Interviewer: The starting design is a nanobody against 8-amino-7-oxononanoate synthase from Mycobacterium.

Target sequence: MEHIMDTNHSLDVIAPEAAKRRATGRPALLEHQRRMRENAALFLSLAREADIVTGDSESAPMIPCIVGSSSEALRLSDALTRRGITADPIVFPAVPEDEARLRFFVTSCHSEEQIRSIVRVLAEELTLLSAAS

Starting nanobody: EVQLVESGGGLVQPGRSLTLSCAASGSISSINNVGWYRQAPGKQRELVAAIIGGLIIYADSVKGRFTISRDNAKNSIYLQMNSLRPEDTALYYCARNFKILFREMYWGQGTQVTVSS

Modelled complex:
């Protein structure tokens, strides 16, 4: 389910309009948290299947992909941006020179297809980058 | 400690076909990431084709002409090269696709493919 801005929300079940617009309490928040956790787990599972190094973070909304050198991380970030994927490069001196990484934000709004596509593109670009080494 | 050894290179004429083989020293069923790479004289090594988990990718220059495949029963990975061009002349390597943390890529001796009249 996509996030909804400040005005209205569509539902499959007819309900009083005010109740729909104000029914955002604990059940809706728990559903968003559940979807975020499921999406993060899918991302991690796919990345690990592709031998992408993600560290030990299992529940964080930010998932690292450890690349190596700062130069490699920056080039990977540029390549992903050209393909419409935003991931934050974290390089020396914020991390050691050989532990540069990209950070991905995985949200409840991502679809499974988007996550699979992101990991596919990441694996492709990382493979291309490693060939030049 | 599975080792990958390339073979099947040779001298062929433009437009012909050639199949490269990558024999593993052990079971490849647990190897999720493996690919073919090549280095032409005076150029940097480049990806040709890779198997990455359940994904297959090809370099644009070979798409439609080359096919990567694996045969787990034979512990082998293959590169079928059709419609060969002089530009495909290179030393071809079979290797796992990524650095594993703090471990460099291992490059064997490779197998030479020469496409010439």
């Amino acid at each position: 389910m996509e996030h909804i801005m400040d005005t209205n929300h569509s539902l499959d079940v007819i309900a009083p309009e005010a109740a729909k617009r104000r029914a955002t309490g604990r059940p809706a928040l728990l559903e968003h948290q559940r979807r975020m956790r499921e999406n993060a787990a899918l991302f991690l599972s796919l990345a690990r299947e592709a031998d992408i190094v993600t560290g030990d973070s299992e529940s964080a909304p930010m998932i690292p992909c450890i690349v190596g050198s700062s130069s490699e991380a920056l080039r990977l970030s540029d390549a992903l941006t050209r393909r419409g994927i935003t991931a934050d490069p974290i390089v020396f001196p914020a991390v050691p020179e050989d532990e540069a990484r990209l950070r991905f934000f995985v949200t409840s709004c991502h679809s499974e297809e988007q996550i699979r596509s992101i990991v596919r593109v990441l694996a492709e670009e990382l493979t291309l980058l490693s060939a030049a080494s | 400690e599975v080792q990958l050894v390339e073979s099947g290179g040779g001298l062929v004429q433009p437009g012909r076909s050639l199949t490269l083989s990558c024999a593993a020293s052990g079971s490849i069923s647990s190897i999720n990431n493996v690919g073919w790479y090549r280095q032409a004289p005076g150029k940097q090594r480049e990806l040709v084709a890779a198997i990455i988990g359940g994904l297959i990718i090809y370099a644009d220059s070979v798409k439609g002409r080359f096919t990567i495949s694996r045969d787990n029963a034979k512990n082998s990975i293959y590169l079928q090269m059709n419609s060969l061009r002089p530009e495909d002349t290179a030393l071809y390597y079979c290797a796992r696709n990524f650095k594993i943390l703090f471990r460099e890529m291992y490059w064997g001796q490779g197998t030479q493919v020469t496409v010439s009249s």

How does it sit?

Designer: Every structure and binding change here is computed, not measured. Numbering is sequential along each chain, with no antibody scheme.

The nanobody lies against the target's C-terminal helix and a neighbouring helix and loop. In CDR1, N33 hydrogen-bonds to target D51 and the backbone of target A50. In CDR2, I52 rests against target A50, A123 and T127, while L55 and I57 meet the terminal helix. So do F98 in CDR3 and the framework's Y37 and L47. Binder K99 forms a salt bridge with target E72.

Interviewer: The first round is G54P, at a CDR2 glycine that grazes target E49. Does it improve predicted binding?

Designer: No, it makes predicted binding worse, so the starting design stays. The variant has no reliable pose. Proline restricts a backbone that glycine leaves flexible, but there are no contacts to show why that might matter in this sequence.

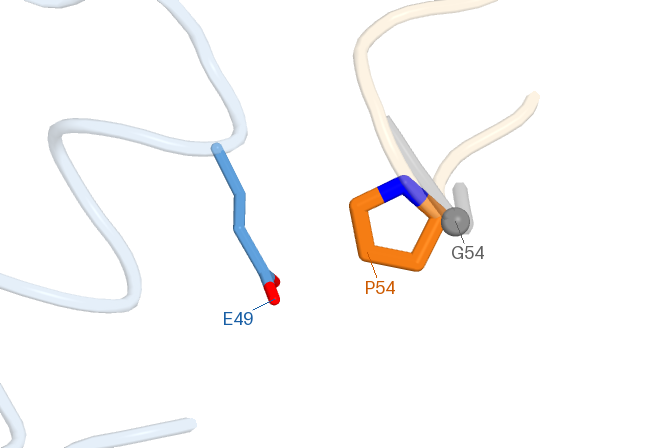
G54P beside target E49, with the old side chain gray, the new one orange and target residues blue. Here and below, any dashes link polar atoms that lie close in one sampled model; a bond that most other predictions lack is treated as absent in the text.

Interviewer: Take N33K+F98M. Binder N33 bonds to target A50 and D51, and F98 lies against target L126 and T127. I only have budget for variants that improve binding. Does this qualify?

Designer: It doesn't; predicted binding falls steeply, and the pose is uncertain. Lysine may be too long to reproduce asparagine's hydrogen bonds, though the two replacements can't be judged separately.

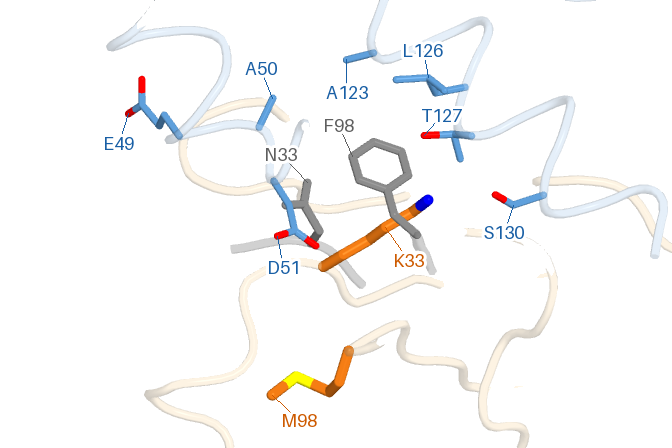
N33K+F98M with target A50, D51, L126 and T127.

Interviewer: Tell me what I56V+F98T does to affinity. Binder I56 only brushes target R120, and F98 again starts against target L126 and T127.

Designer: It lowers predicted affinity sharply, with no dependable pose. Both side chains shrink, which could cost packing or alter the loops, but the cause is unresolved.

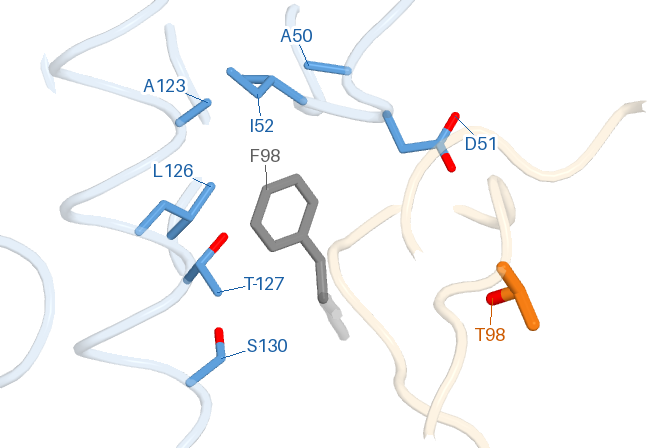
F98T laid onto the earlier design's pose, near target L126, T127 and S130.

Interviewer: In CDR2, L55 touches target R120 and I57 touches target E124. With L55F+I57L, would you call the result a stronger or weaker binder?

Designer: Stronger, as modelled, and it becomes the best design so far. Both positions keep their partners, while F55 adds target V119 and L57 adds target T127. Binder N32 gains packing and a hydrogen bond to the backbone of target E49, although K99 loses its salt bridge. Broader nonpolar coverage of the helix probably helps, but neither replacement can claim the credit alone.

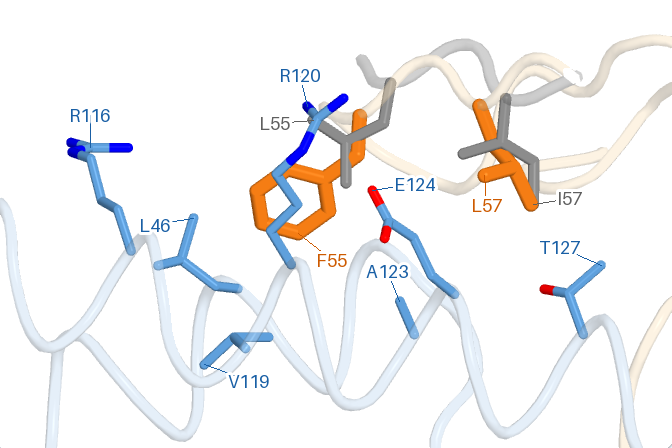
L55F+I57L along target V119, R120, E124 and T127.

Interviewer: Binder N32 now hydrogen-bonds to target E49 and D51, and K99 leans on that same aspartate. Is N32Q+K99T predicted to be the better binder?

Designer: No, predicted comparable, so it isn't kept. Q32 still touches both partners but loses the hydrogen bonds. T99 bonds to the backbone of target A50 and D51 and touches target L126, while binder L101 reaches target E72, L126 and L129. The gains and losses may cancel.

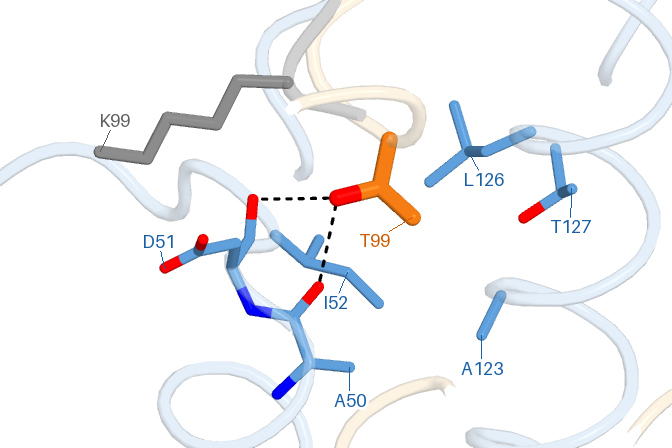
K99T with target A50, D51 and L126.

Interviewer: L101 in CDR3 makes only glancing contact with target I66, V67, G68 and D98. Does L101P improve binding?

Designer: Yes, in the prediction, and it carries forward. P101 settles against target I66 and L126. Binder F55, L57 and K99 gain target A123, L128 and V53 respectively, while Y37 loses target A131 and F98 loses target T127. Proline may hold CDR3 in a shape that suits the nonpolar surface between strand and helix.

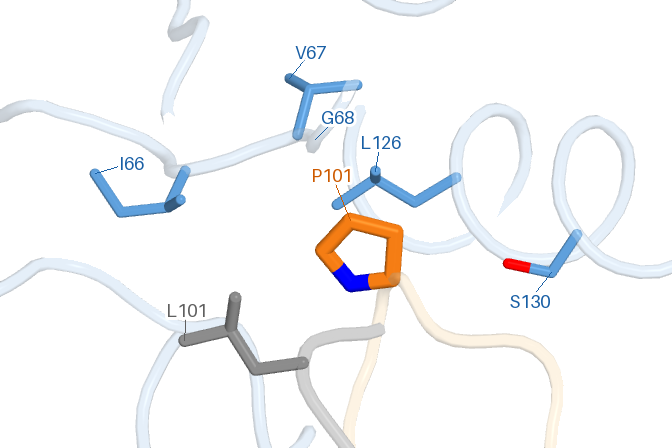
L101P near target I66 and L126, with the old binder laid onto the new pose.

Interviewer: Binder F55 now covers target V119, R120 and A123, and P101 meets target I66 and L126. Does F55Y+P101L qualify for my budget?

Designer: It doesn't; predicted binding drops a long way. Y55 keeps the same partners and L101 touches target V53 and I66. Binder Y37 regains target A131, but I100 loses its backbone hydrogen bond with target D51. Removing proline may loosen CDR3, or tyrosine's hydroxyl may sit poorly among nonpolar neighbours.

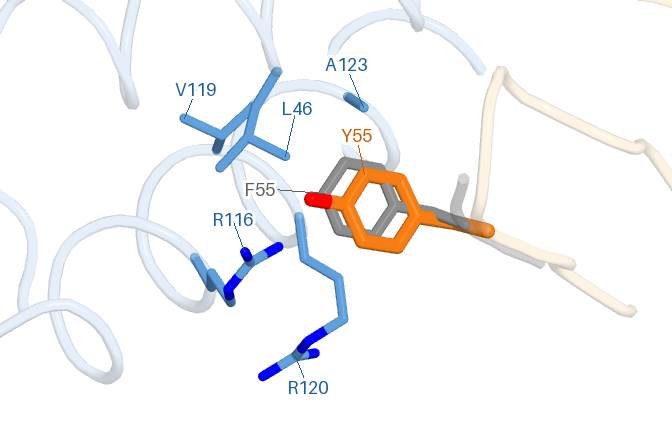
F55Y against target V119, R120 and A123.

Interviewer: What does F55E+F102H do to affinity? It replaces the same ring on the helix, plus a CDR3 residue that skims target S130.

Designer: It lowers predicted affinity greatly. E55 holds no lasting contact, H102 meets target E99, and the pose shifts. Binder N33 and Y37 gain some packing, but L57 loses target T127 and L128, and K99 loses target V53. A carboxylate probably suits this nonpolar patch badly despite target R120 nearby, though H102 could contribute.

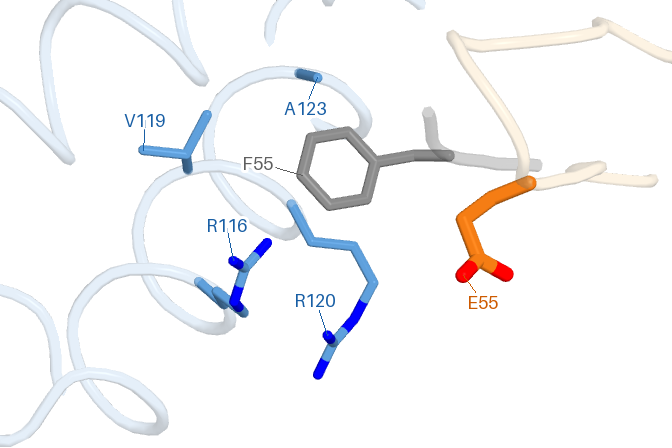
F55E with target R116, V119, R120 and A123.

Interviewer: Binder K99 touches target V53, while I100 touches target L126 and bonds backbone to backbone with target D51. Would K99L+I100F be stronger or weaker?

Designer: Stronger by prediction, making it the best design so far. L99 nestles against the target's I52 and L126, F100 spreads over target V53, I66 and V67, and binder Y37 recovers target A131. The likely benefit of the pair is that nonpolar side chains now cover more of a nonpolar patch.

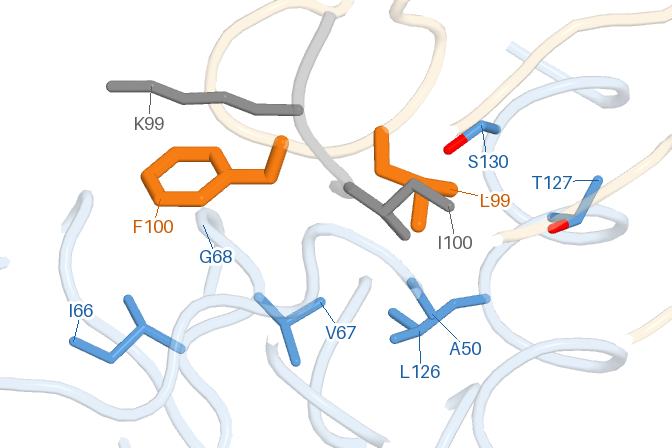
K99L+I100F with target I66, V67 and L126.

Interviewer: Binder N33 now touches target A50 and bonds to its backbone, and F55 contacts target L46, V119 and R120. Is N33R+F55V predicted to be better?

Designer: No, predicted far worse, without a trustworthy pose. Arginine may crowd the asparagine's site, and valine may fall short of the surface the ring covers. Either could be responsible.

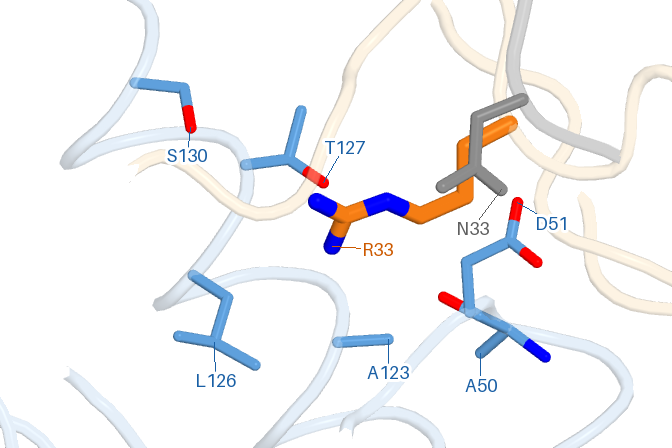
N33R near target A50, D51 and T127.

Interviewer: G53 in CDR2 lies just within reach of target E49 and A50. Does G53K improve binding?

Designer: No, it makes modelled binding much worse. K53 touches target E49, but the pose moves and F55 loses target V119. New contacts from binder L47, N97 and L99 don't make up the difference. There may be too little room for a long side chain, even with an opposite charge nearby.

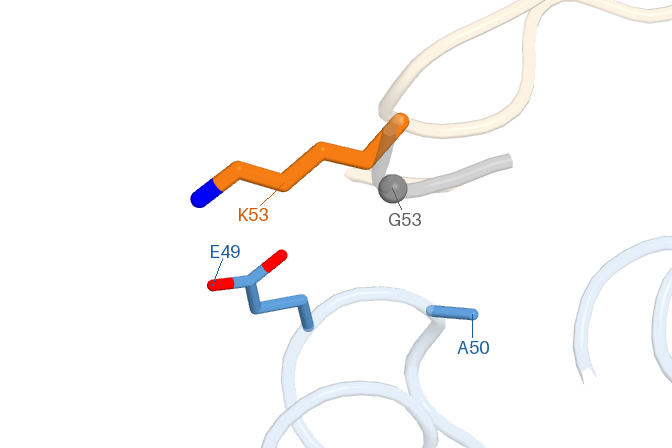
G53K beside target E49 and A50.

Interviewer: N33M alone replaces the asparagine bonded to target A50's backbone. Does it earn a place in my budget?

Designer: It doesn't; expected binding falls heavily. M33 merely grazes target D51 and T127, and its side chain cannot donate that hydrogen bond. Because this replacement comes alone, it is better evidence that the short polar amide matters, and it fits the lysine and arginine results.

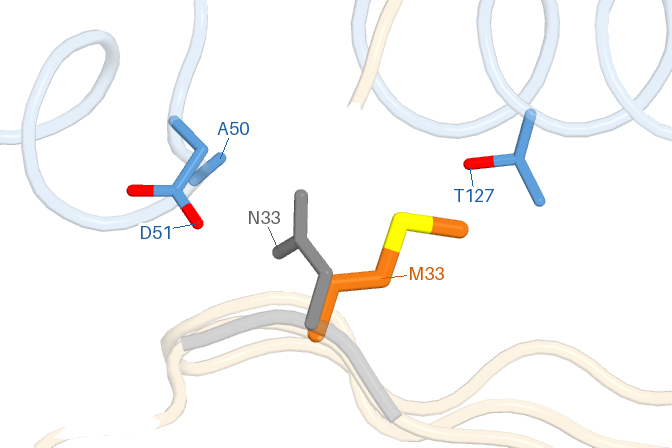
N33M with target A50, D51 and T127.

Interviewer: The binder's I52 rests on target T127. Tell me what I52V does to affinity.

Designer: It leaves predicted affinity about unchanged, so isoleucine stays. V52 makes only faint contact with target A50, A123 and T127. The packing supplied by one extra carbon apparently counts for little.

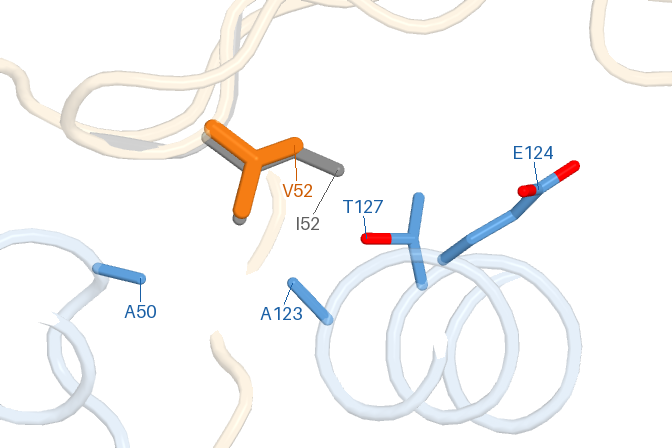
Binder I52V near target A50, A123 and T127.

Interviewer: By now, binder F98 only brushes target S130. Would you call F98N stronger or weaker?

Designer: Neither; it is predicted comparable and isn't adopted. N98 is just as peripheral. Binder N33 trades its bond to target A50 for one to target T127, N97 bonds to target T127 and S130, and F100 loses target I66. The ring seems dispensable in this design, and the new bonds may offset the losses.

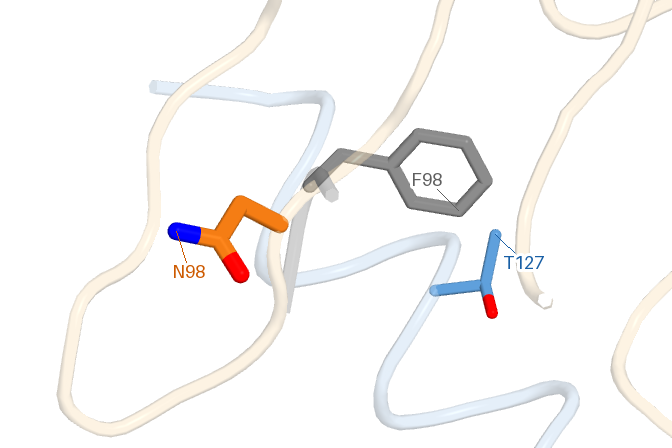
F98N with target T127.

Interviewer: G53W+F98T changes the glycine bordering target E49 and A50, and that ring near target S130. Is this variant predicted to be the better binder?

Designer: No, predicted much worse. W53 contacts target L46, E49, A50, V119 and R120, even hydrogen-bonding to the glutamate, while T98 has no stable partner. The pose shifts, binder N32 loses target D51, and N33 again swaps target A50 for T127. Tryptophan may win its contacts by displacing CDR1, although T98's share is unknown.

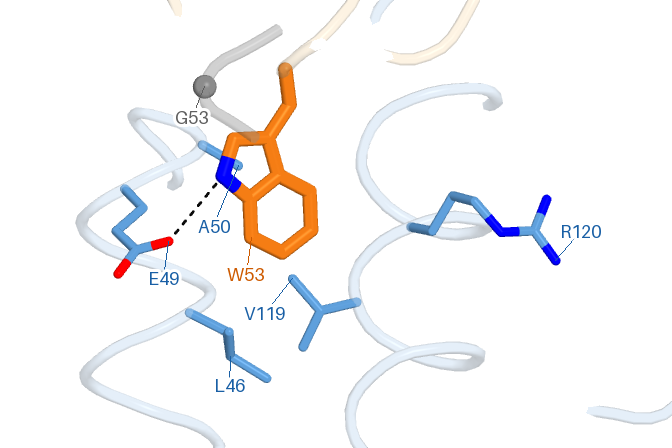
G53W among target L46, E49, A50, V119 and R120.

Interviewer: Does G53R alone, at that same light contact with target E49 and A50, improve binding?

Designer: No, predicted binding is far worse. R53 touches target E49, binder L47 gains target T127, and N97 bonds to target S130. Those contacts don't explain the loss. Taken with lysine and tryptophan, the result suggests the loop needs glycine's small size or backbone freedom here.

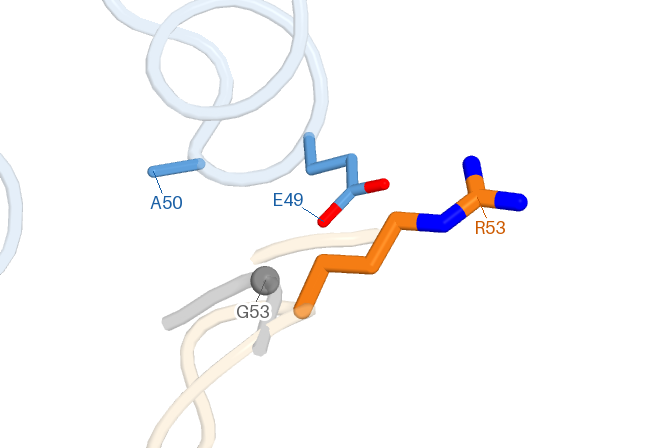
G53R beside target E49 and A50.

Interviewer: Binder G54 still grazes target E49. Made on the best design so far, does G54P qualify for my budget?

Designer: It qualifies; predicted binding goes up, and it is kept. P54 now sits against target E49. The same replacement hurts the starting design, so its effect depends on the surrounding sequence. Perhaps, with the CDR2 and CDR3 replacements in place, proline steadies a loop shape that already fits.

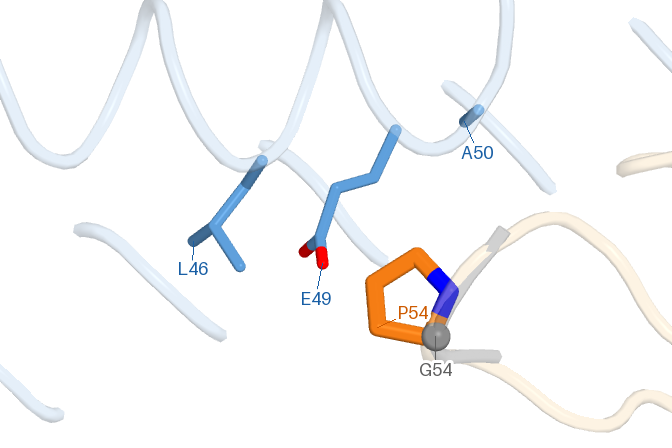
G54P with target L46, E49 and A50.

Interviewer: Binder F102 has no persistent target contact. What does F102M do to affinity?

Designer: It leaves computed affinity roughly unchanged, so F102 stays. M102 reaches target E72, L129 and S130, and binder L47 gains target L128. These contacts may be too near the edge of the interface to add much.

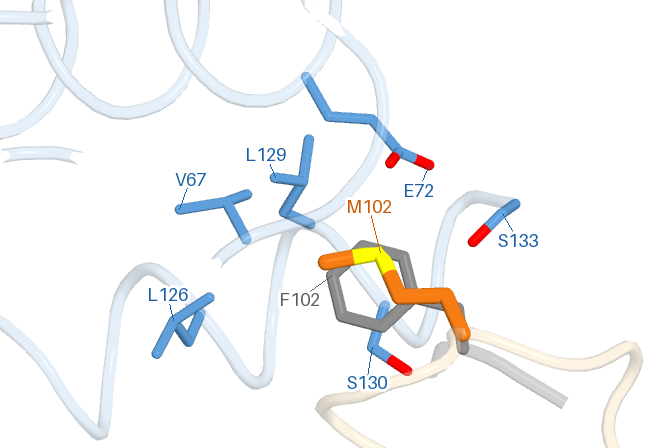
F102M near target E72, L129 and S130.

Interviewer: Which design is best overall?

Designer: The one carrying G54P+L55F+I57L+K99L+I100F+L101P. It is predicted to bind far better than the start, with a confidently modelled interface.

Its sequence: EVQLVESGGGLVQPGRSLTLSCAASGSISSINNVGWYRQAPGKQRELVAAIIGPFILYADSVKGRFTISRDNAKNSIYLQMNSLRPEDTALYYCARNFLFPFREMYWGQGTQVTVSS

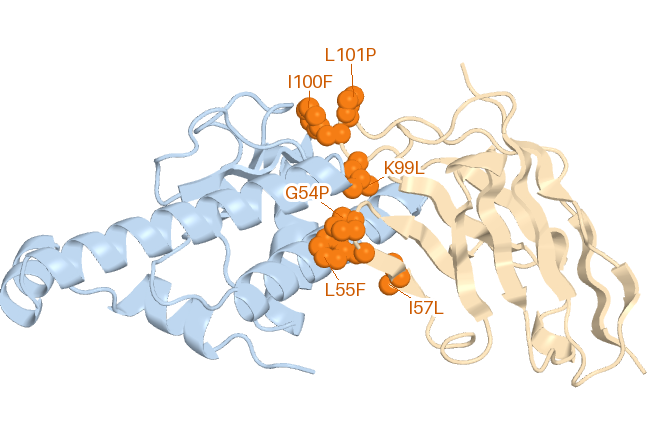
The whole final complex, with the target pale blue, the binder pale orange and side chains that differ from the start as orange spheres.

Interviewer: What does this target want from a binder?

Designer: The predictions favor nonpolar coverage of the terminal helix beside a small polar anchor. For the anchor, keep the binder's short amides: N32 bonds to target E49 and D51, and N33 to target A50.

In CDR2, they favor phenylalanine at 55, over target L46, V119, R120 and A123, and leucine at 57, against target E124 and L128. Binder position 52 accepts isoleucine or valine. In CDR3, they favor leucine at 99, on target L126 and T127, together with phenylalanine at 100, on target V67. Prolines at binder 101 and 54 help, probably by shaping the loops, though P54's benefit appears only alongside the other retained replacements.

The predictions argue against long side chains at binder 33 and bulky replacements for G53. Variants with tyrosine, glutamate or valine at 55 also fare badly, though each carries a second replacement. Binder positions 98 and 102 tolerate the single replacements tried. A nearby opposite charge or a larger set of contacts is not enough reason to keep a replacement, especially if it disturbs the CDR1 hydrogen bonds or the packing along the helix.